Side-chain swaps in a minibinder against an HPt domain-containing protein

The target is an HPt domain-containing protein from Polaribacter reichenbachii.

Target sequence: MCRGNKESILKMVEVFIDQIPKFINELNTAFSDNDLLKIKNEVHKIKPTVHFFGAFKLKEQLLVIDGKTVNELGEIDLKHIIKNINFYASEVINELKTDYKIN

Starting binder sequence: EEEEEEEEEEELVALFKRFFRENVREYVRDGTEEEAIIYISYFKDFAEALLKNNVSQETYEKTLRELEEEAKKEAEENGYDGSFVSFIFSQ

Co-folded model of the target and the binder:
């Protein structure tokens, strides 16, 4: 039976859902501080988990940042990308809560 | 009751080890040492958040030791000094 597998996946999803707001807070703070290295490091840190849980729209935005050096980050429309990340992070939380029936 | 709990713990650990194993290779191999530090630190923090309150203390400690050994081995196979892994897992 797959009951134990479902319960284990649910526990991992719950950790991921709790991590997303923490990531967003760190990202927004780093953006406000113009700390481009920290933005890159935070994106890099969350990327494996976003990939694992299939959050494709969020992943696409993260890859824009992850593929650039710190100097290159200073040359793109980072504000727009950060806004997209905030939006898709909220959507991921709602979708996972719905899919796994989490309050 | 006890058998069901042990089975659930084993399944949770196995799922996390799969997540860890599948991702640590990619990110350790494709990144710099600085990036590998970030990845391994994050995975250790995730393991703590997931396992500390869902498995026995003995299982948690054993699992962290196993993850440390696997991360160190992967780092060394990619030419890094694995000592940063020991530092991360000592935190």
């Amino acid at each position: 039976m797959c009951r134990g597998n479902k319960e284990s996946i649910l526990k991992m999803v719950e950790v991921f859902i709790d991590q997303i707001p923490k990531f967003i807070n760190e990202l927004n703070t780093a953006f406000s501080d113009n700390d481009l290295l920290k933005i890159k490091n935070e994106v890099h840190k969350i990327k494996p988990t976003v990939h694992f849980f299939g959050a494709f729209k969020l992943k696409e935005q993260l890859l824009v940042i992850d593929g650039k050096t710190v100097n290159e980050l200073g040359e793109i429309d980072l504000k727009h990308i950060i806004k997209n990340i905030n939006f898709y992070a909220s959507e991921v939380i709602n979708e996972l809560k719905t899919d796994y029936k989490i309050n | 009751e006890e058998e069901e709990e042990e089975e659930e713990e084993e399944e949770l650990v196995a799922l996390f080890k799969r997540f860890f194993r599948e991702n640590v290779r990619e990110y350790v191999r494709d990144g710099t040492e600085e990036e590998a530090i970030i990845y391994i630190s994050y995975f250790k923090d995730f393991a703590e958040a997931l396992l500390k309150n869902n498995v026995s203390q003995e299982t948690y400690e054993k699992t962290l030791r196993e993850l440390e050994e696997e991360a160190k081995k992967e780092a060394e196979e990619n030419g890094y000094d694995g000592s940063f892994v020991s530092f991360i897992f000592s935190q």

All structures and effects on binding described here are computed predictions, not measurements.

The first variant combines F43L and N54T. Binder Phe43 rests on target Pro48, and Asn54, in a binder loop, touches target Lys11. The pair is flagged as probably indistinguishable from its parent, the starting design, which is kept. Leu43 makes no lasting contact and Thr54 only grazes the lysine, so neither original contact seems essential.

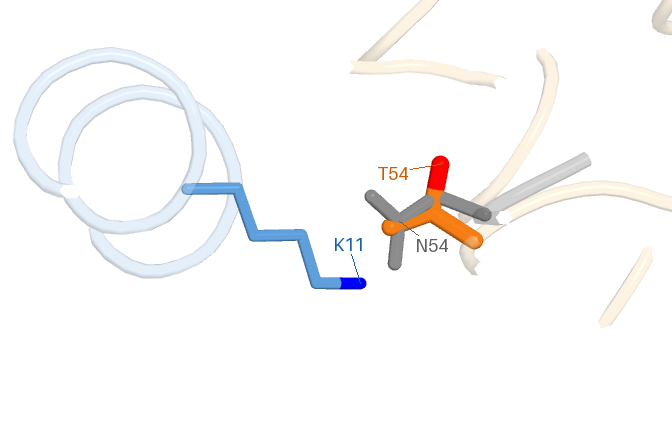
N54T beside target Lys11, with the old side chain gray, the new one orange and the target residue blue. These views use one predicted model apiece and draw its polar contacts as dashes; some don't hold up in repeat predictions, and the text doesn't count them.

F46A shortens a residue in the binder's second helix that lies against target Met12 and Val15. The predicted outcome is a large loss of affinity. The variant cannot be placed reliably on the target, probably because a methyl group cannot cover the nonpolar surface that the ring did.

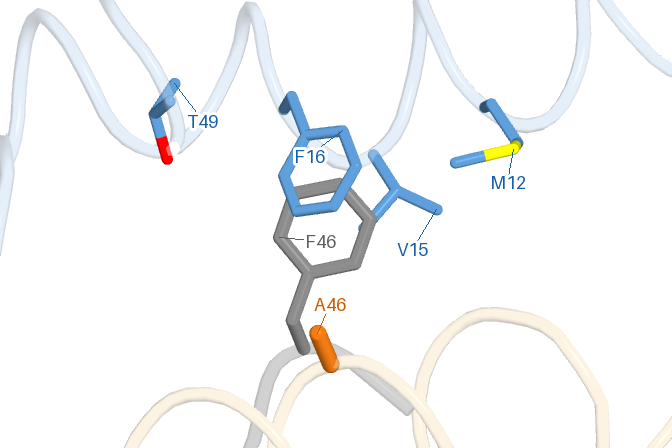
F46A with target Met12, Val15, Phe16 and Thr49.

E8K, L15A, F19N and F46Q come together. Binder Glu8 grazes target Ser8, while binder Leu15, Phe19 and Phe46 surround target Met12. If tested, this variant should come out far behind the parent. No convincing complex emerges. Removing three hydrophobic side chains is the likely cause, though their shares cannot be separated.

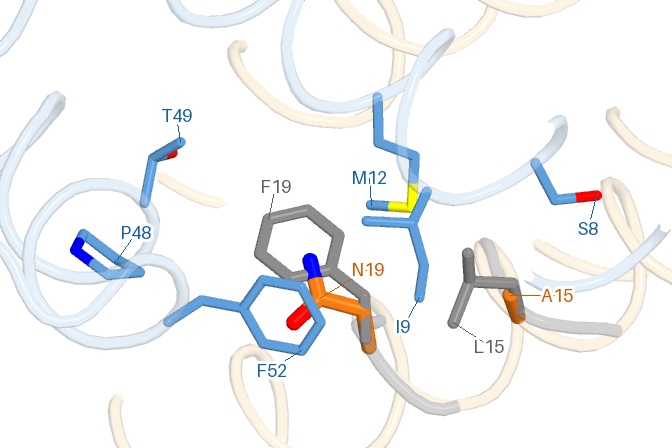
F19N and L15A laid onto the parent's pose, with target Ser8, Ile9, Met12, Thr49 and Phe52.

N23T alters a residue in the binder's first helix that touches target Pro48. With this swap, predicted affinity rises. Thr23 keeps the proline contact and adds target Phe52, although binder Tyr42 loses its hydrogen bond to target Thr49. Threonine's methyl group plausibly suits these two rings better than an amide does. This variant becomes the parent.

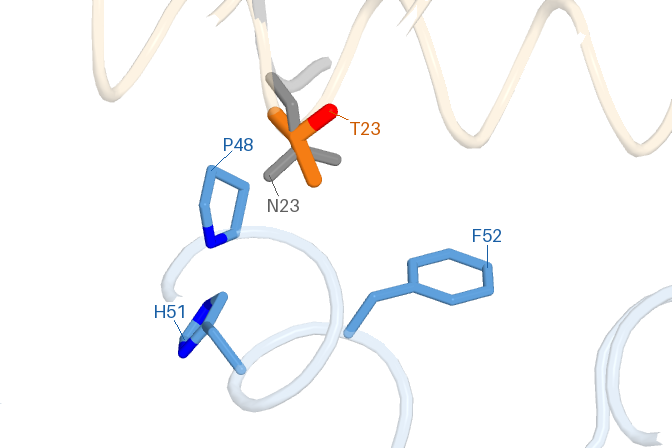
N23T with target Pro48, His51 and Phe52.

Y27G removes a first-helix ring that leans on target Lys47 and Pro48. The swap is flagged as probably tighter than the parent in the model, and is carried forward. The backbone of Gly27 hydrogen-bonds to target His44, and binder Glu11 gains contacts with target Gly4 and Asn5. Losing the bulky ring may let the helix settle differently.

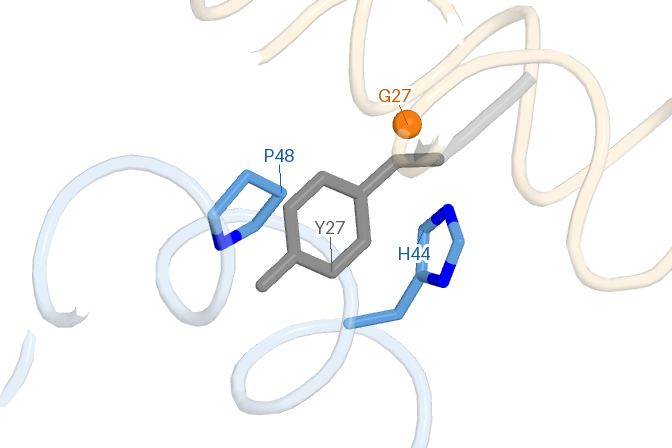
Y27G with target His44 and Pro48, the old binder laid onto the new pose.

T23S and E35Q are paired. Binder Thr23 touches target Pro48, while Glu35, in the binder's second helix, meets target His44 and forms a salt bridge with target Lys40. The predicted outcome is a gain of affinity, and both swaps are kept. Ser23 only brushes the proline, and Gln35 trades the salt bridge for a hydrogen bond to target Asn41. A neutral amide may fit better here, but neither swap is tried alone.

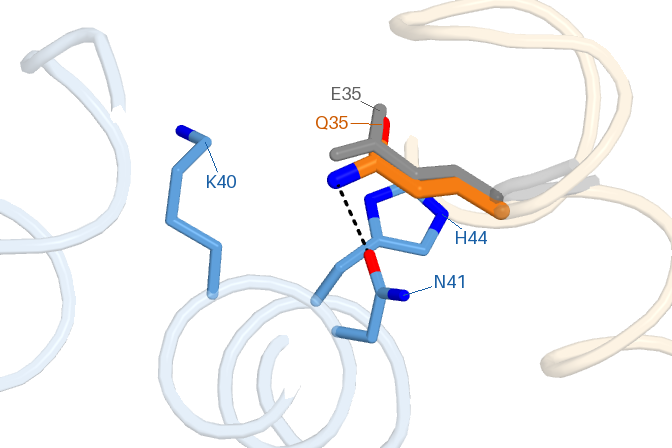
E35Q with target Lys40, Asn41 and His44.

The next variant carries F19Q, S23A, L50I and N54T. Binder Phe19 and Leu50 flank target Met12, binder Ser23 brushes target Pro48, and binder Asn54 meets target Lys11. In a test, it should trail the parent badly. No dependable bound arrangement is found. Replacing the Phe19 ring with a polar group is one plausible cause.

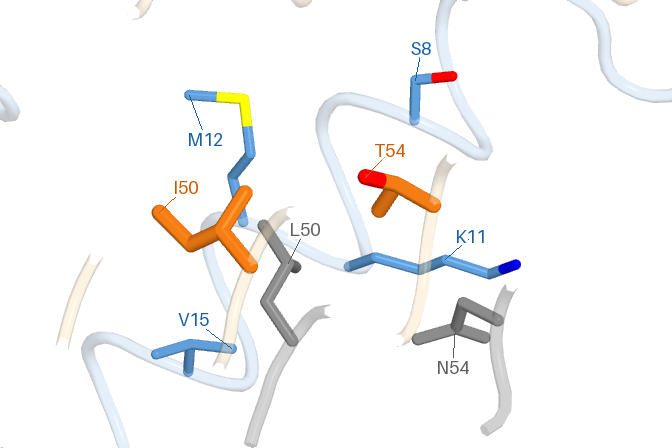
L50I and N54T with target Ser8, Lys11, Met12 and Val15.

F16L, S23T, I38G and Y42F span two helices. Binder Phe16 touches target Met12, and binder Ser23 skims target Pro48; binder Ile38 and Tyr42 both lie against target Lys45. Through these swaps, modelled affinity rises, and all four enter the parent. Leu16 and Gly38 make little contact, Thr23 regains the proline, and Phe42 touches target Gln19, Lys45 and now Thr49. Better packing by Thr23 and Phe42 may outweigh the losses.

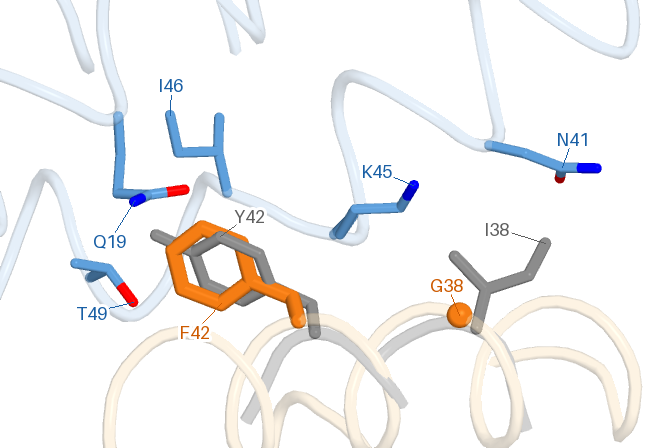
Y42F and I38G with target Gln19, Asn41, Lys45, Ile46 and Thr49.

R18F replaces a first-helix arginine that has no stable contact with the target. It is flagged as probably no different from the parent, which stays. Phe18 reaches target Cys2 and Phe52, but these contacts bring no evident benefit, perhaps because they lie at the rim of the site.

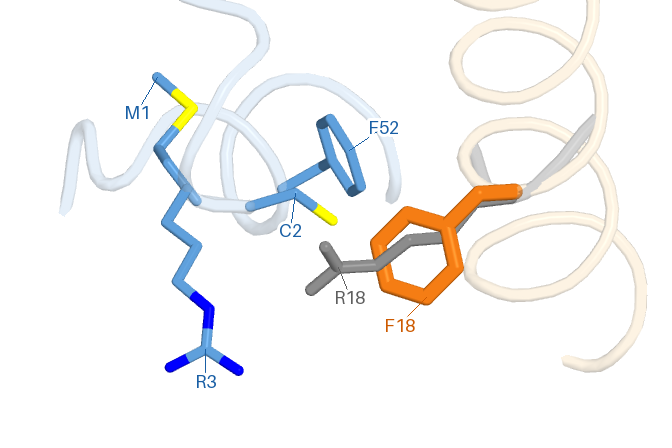
R18F with target Met1, Cys2, Arg3 and Phe52.

R18L, T23M, E26K and L50Y follow. Binder Arg18 is unengaged, binder Thr23 touches target Pro48, binder Glu26 forms a salt bridge with target Lys47, and binder Leu50 covers target Lys11, Met12 and Val15. The prediction is a large loss of affinity. Met23 and Tyr50 keep their partners, but the salt bridge disappears, as does the bond from binder Gly27 to target His44. Charge reversal beside a lysine and crowding by larger side chains could both contribute.

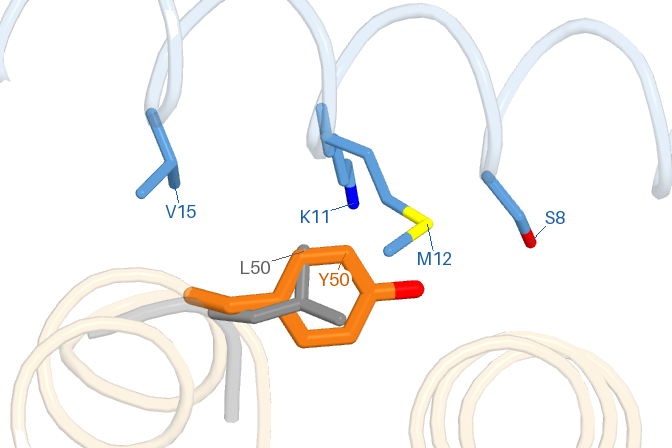
L50Y with target Ser8, Lys11, Met12 and Val15.

Another variant joins E26Y, Q35E, N53R and I88L. Binder Glu26 pairs with target Lys47 and binder Gln35 with target Asn41, while the other two positions lack steady contacts. If tested, it should come out behind the parent. Tyr26 loses the salt bridge, while Glu35 and Arg53 form new ones with target Lys40 and Asp18, respectively. Glu35 also gives up the asparagine and sits near target Asp66, whose like charge may offset those gains.

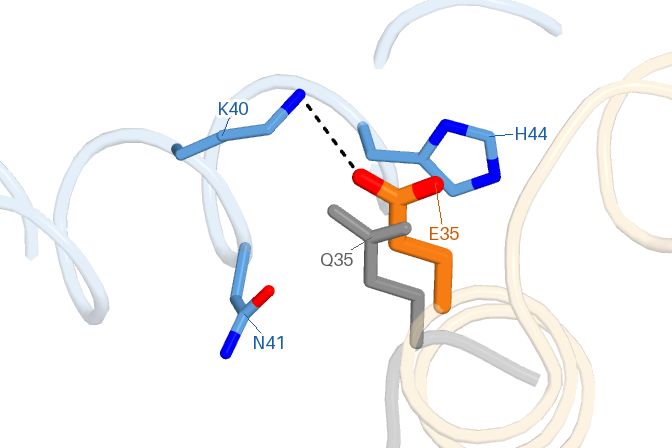
Q35E with target Lys40, Asn41 and His44.

L12I, E26D, D30Y and Q35N change residues that touch, in order, target Ser8 and Lys11, Lys47, His44 and Asn41. With these swaps, predicted affinity falls steeply. Ile12 makes only glancing contact, Asp26 and Tyr30 disengage, and Asn35 bonds to target His44 instead of Asn41. The shorter side chains at binder positions 26 and 35 may fail to reach their former partners.

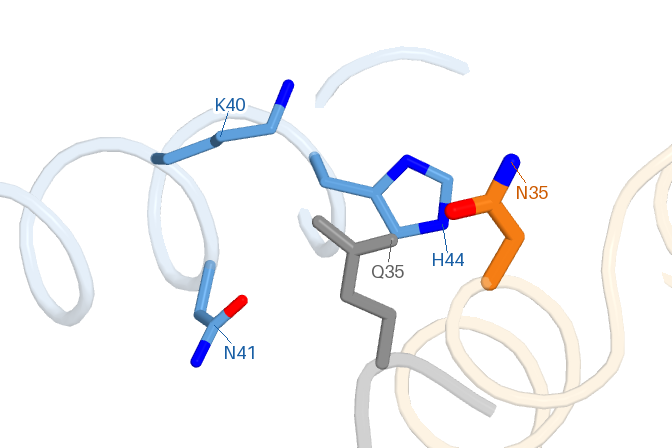
Q35N with target Lys40, Asn41 and His44.

L50W enlarges the second-helix leucine that covers target Lys11, Met12 and Val15. The prediction flags it as probably much looser than the parent. Trp50 touches target Ser8 in place of Val15, and binder Glu26 loses its salt bridge to target Lys47. That distant loss suggests that the large indole displaces the binder.

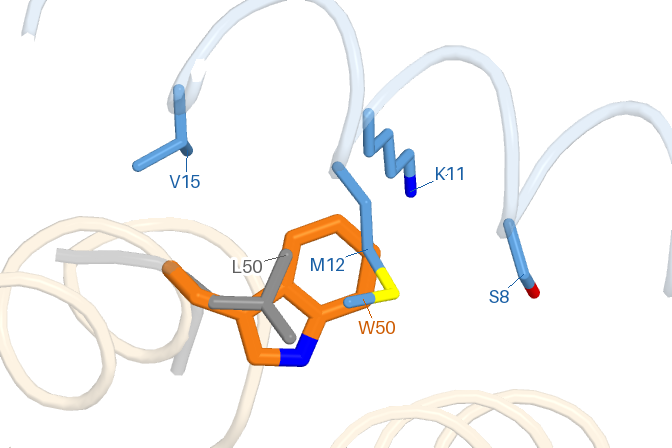
L50W with target Ser8, Lys11, Met12 and Val15.

N54Q lengthens the binder loop residue resting against target Lys11. The predicted outcome is essentially no change in affinity, and the parent is retained. Gln54 adds a hydrogen bond to the lysine, probably worth little where water can supply the same bond.

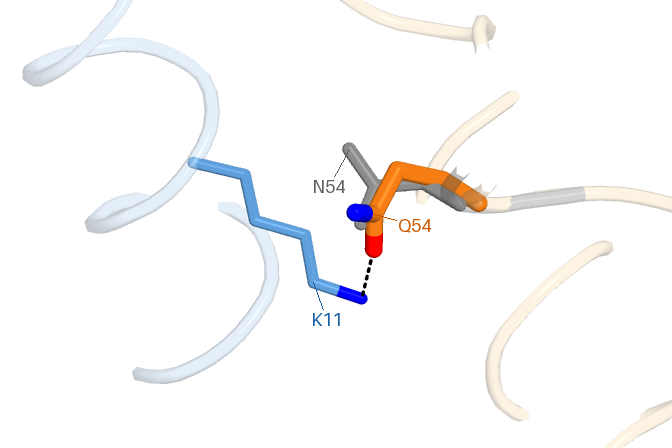
N54Q with target Lys11.

E11R, L15K, F46L and A49I are made together. Binder Glu11 grazes target Asn5 and Ser8, binder Leu15 covers target Ser8, Ile9 and Met12, and binder Phe46 and Ala49 share target Val15. A test should put this variant far behind the parent. It finds no well-defined position on the target, perhaps because it brings charge onto a nonpolar patch while reshaping the packing nearby.

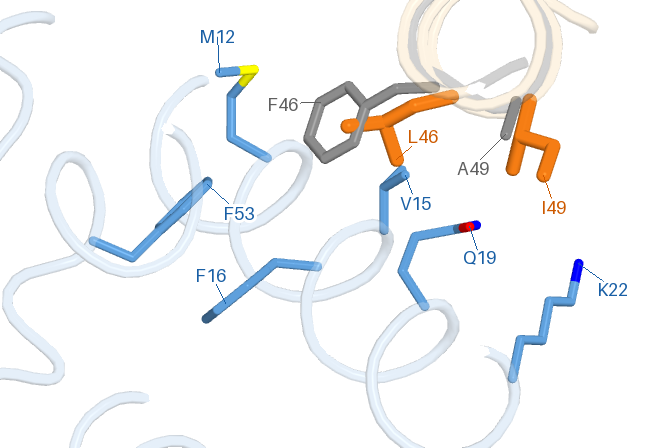
F46L and A49I laid onto the parent's pose, with target Met12, Val15, Phe16, Gln19 and Phe53.

F46Q replaces a binder ring that now contacts target Met12, Val15, Phe16 and Phe53. Through this swap, computed affinity falls. Gln46 touches only target Val15 and Gln19, and binder Phe42 loses target Thr49. Like alanine, glutamine appears unable to fill this hydrophobic site.

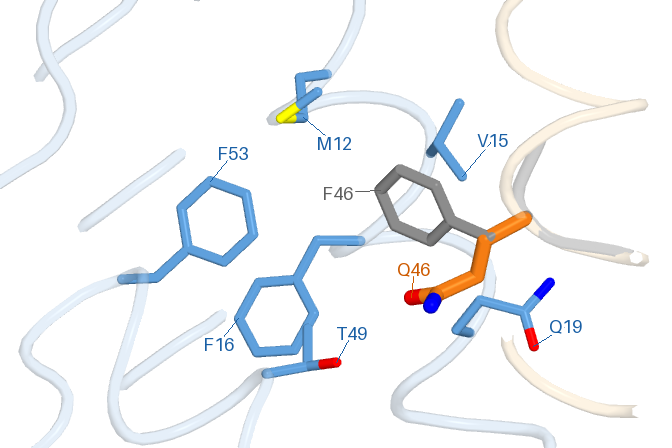
F46Q with target Met12, Val15, Phe16, Gln19 and Phe53.

E11Q, F19Y, T23F and F46W make up the next variant. Binder Glu11 skims target Asn5, binder Thr23 meets target Pro48, and binder Phe19 and Phe46 adjoin target Met12. The set is flagged as probably much looser than the parent in the model. Gln11 and Tyr19 add hydrogen bonds to target Asn5 and Thr49, respectively, but Trp46 loses target Phe16 and binder Phe42 loses target Thr49. The contacts alone do not explain so large a drop, though the bigger side chains may crowd the interface.

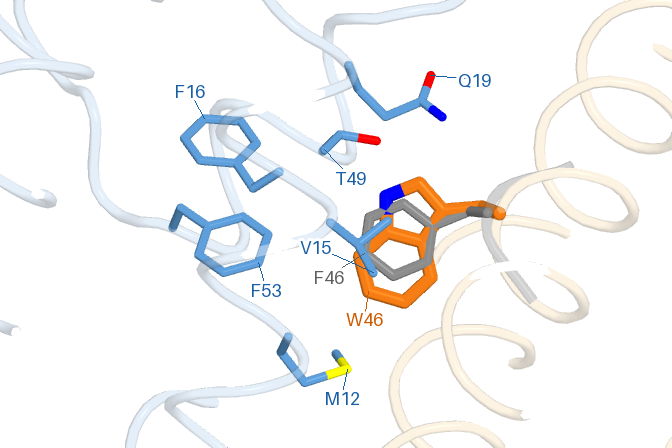
F46W with target Met12, Val15, Phe16, Gln19 and Phe53.

The best design carries F16L, N23T, Y27G, E35Q, I38G and Y42F, and is predicted to bind far better than the starting binder.

Final sequence: EEEEEEEEEEELVALLKRFFRETVREGVRDGTEEQAIGYISFFKDFAEALLKNNVSQETYEKTLRELEEEAKKEAEENGYDGSFVSFIFSQ

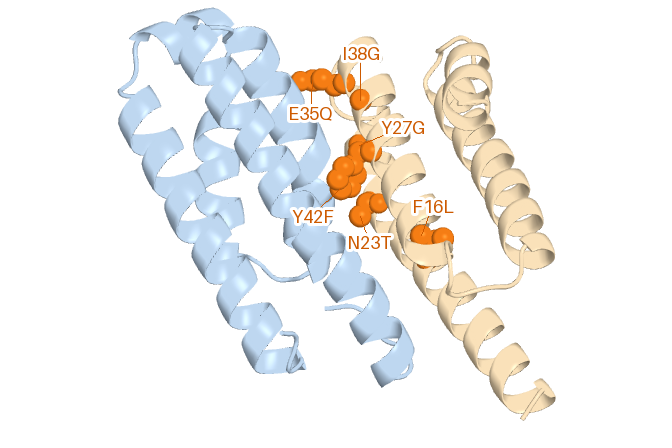
The final complex, with the target pale blue, the binder pale orange and side chains that differ from the start as orange spheres.

Against this target, the predictions favor a closely fitted hydrophobic cluster of binder Leu15, Phe19, Phe46 and Leu50 around target Met12. Single swaps give the clearest support for a phenyl ring at position 46 and a moderately sized aliphatic side chain at 50. Near target Pro48 and His44, they favor threonine at binder position 23 and glycine at 27. Binder Glu26 opposite target Lys47, Gln35 beside target Asn41 and Phe42 against target Thr49 also appear favorable, though only on the evidence of combined swaps.

The predictions discourage small or polar residues in the hydrophobic cluster, bulky rings at binder position 50 and, less certainly, loss of the Glu26 salt bridge. Extra contacts from binder positions 18 and 54 bring no expected gain in affinity.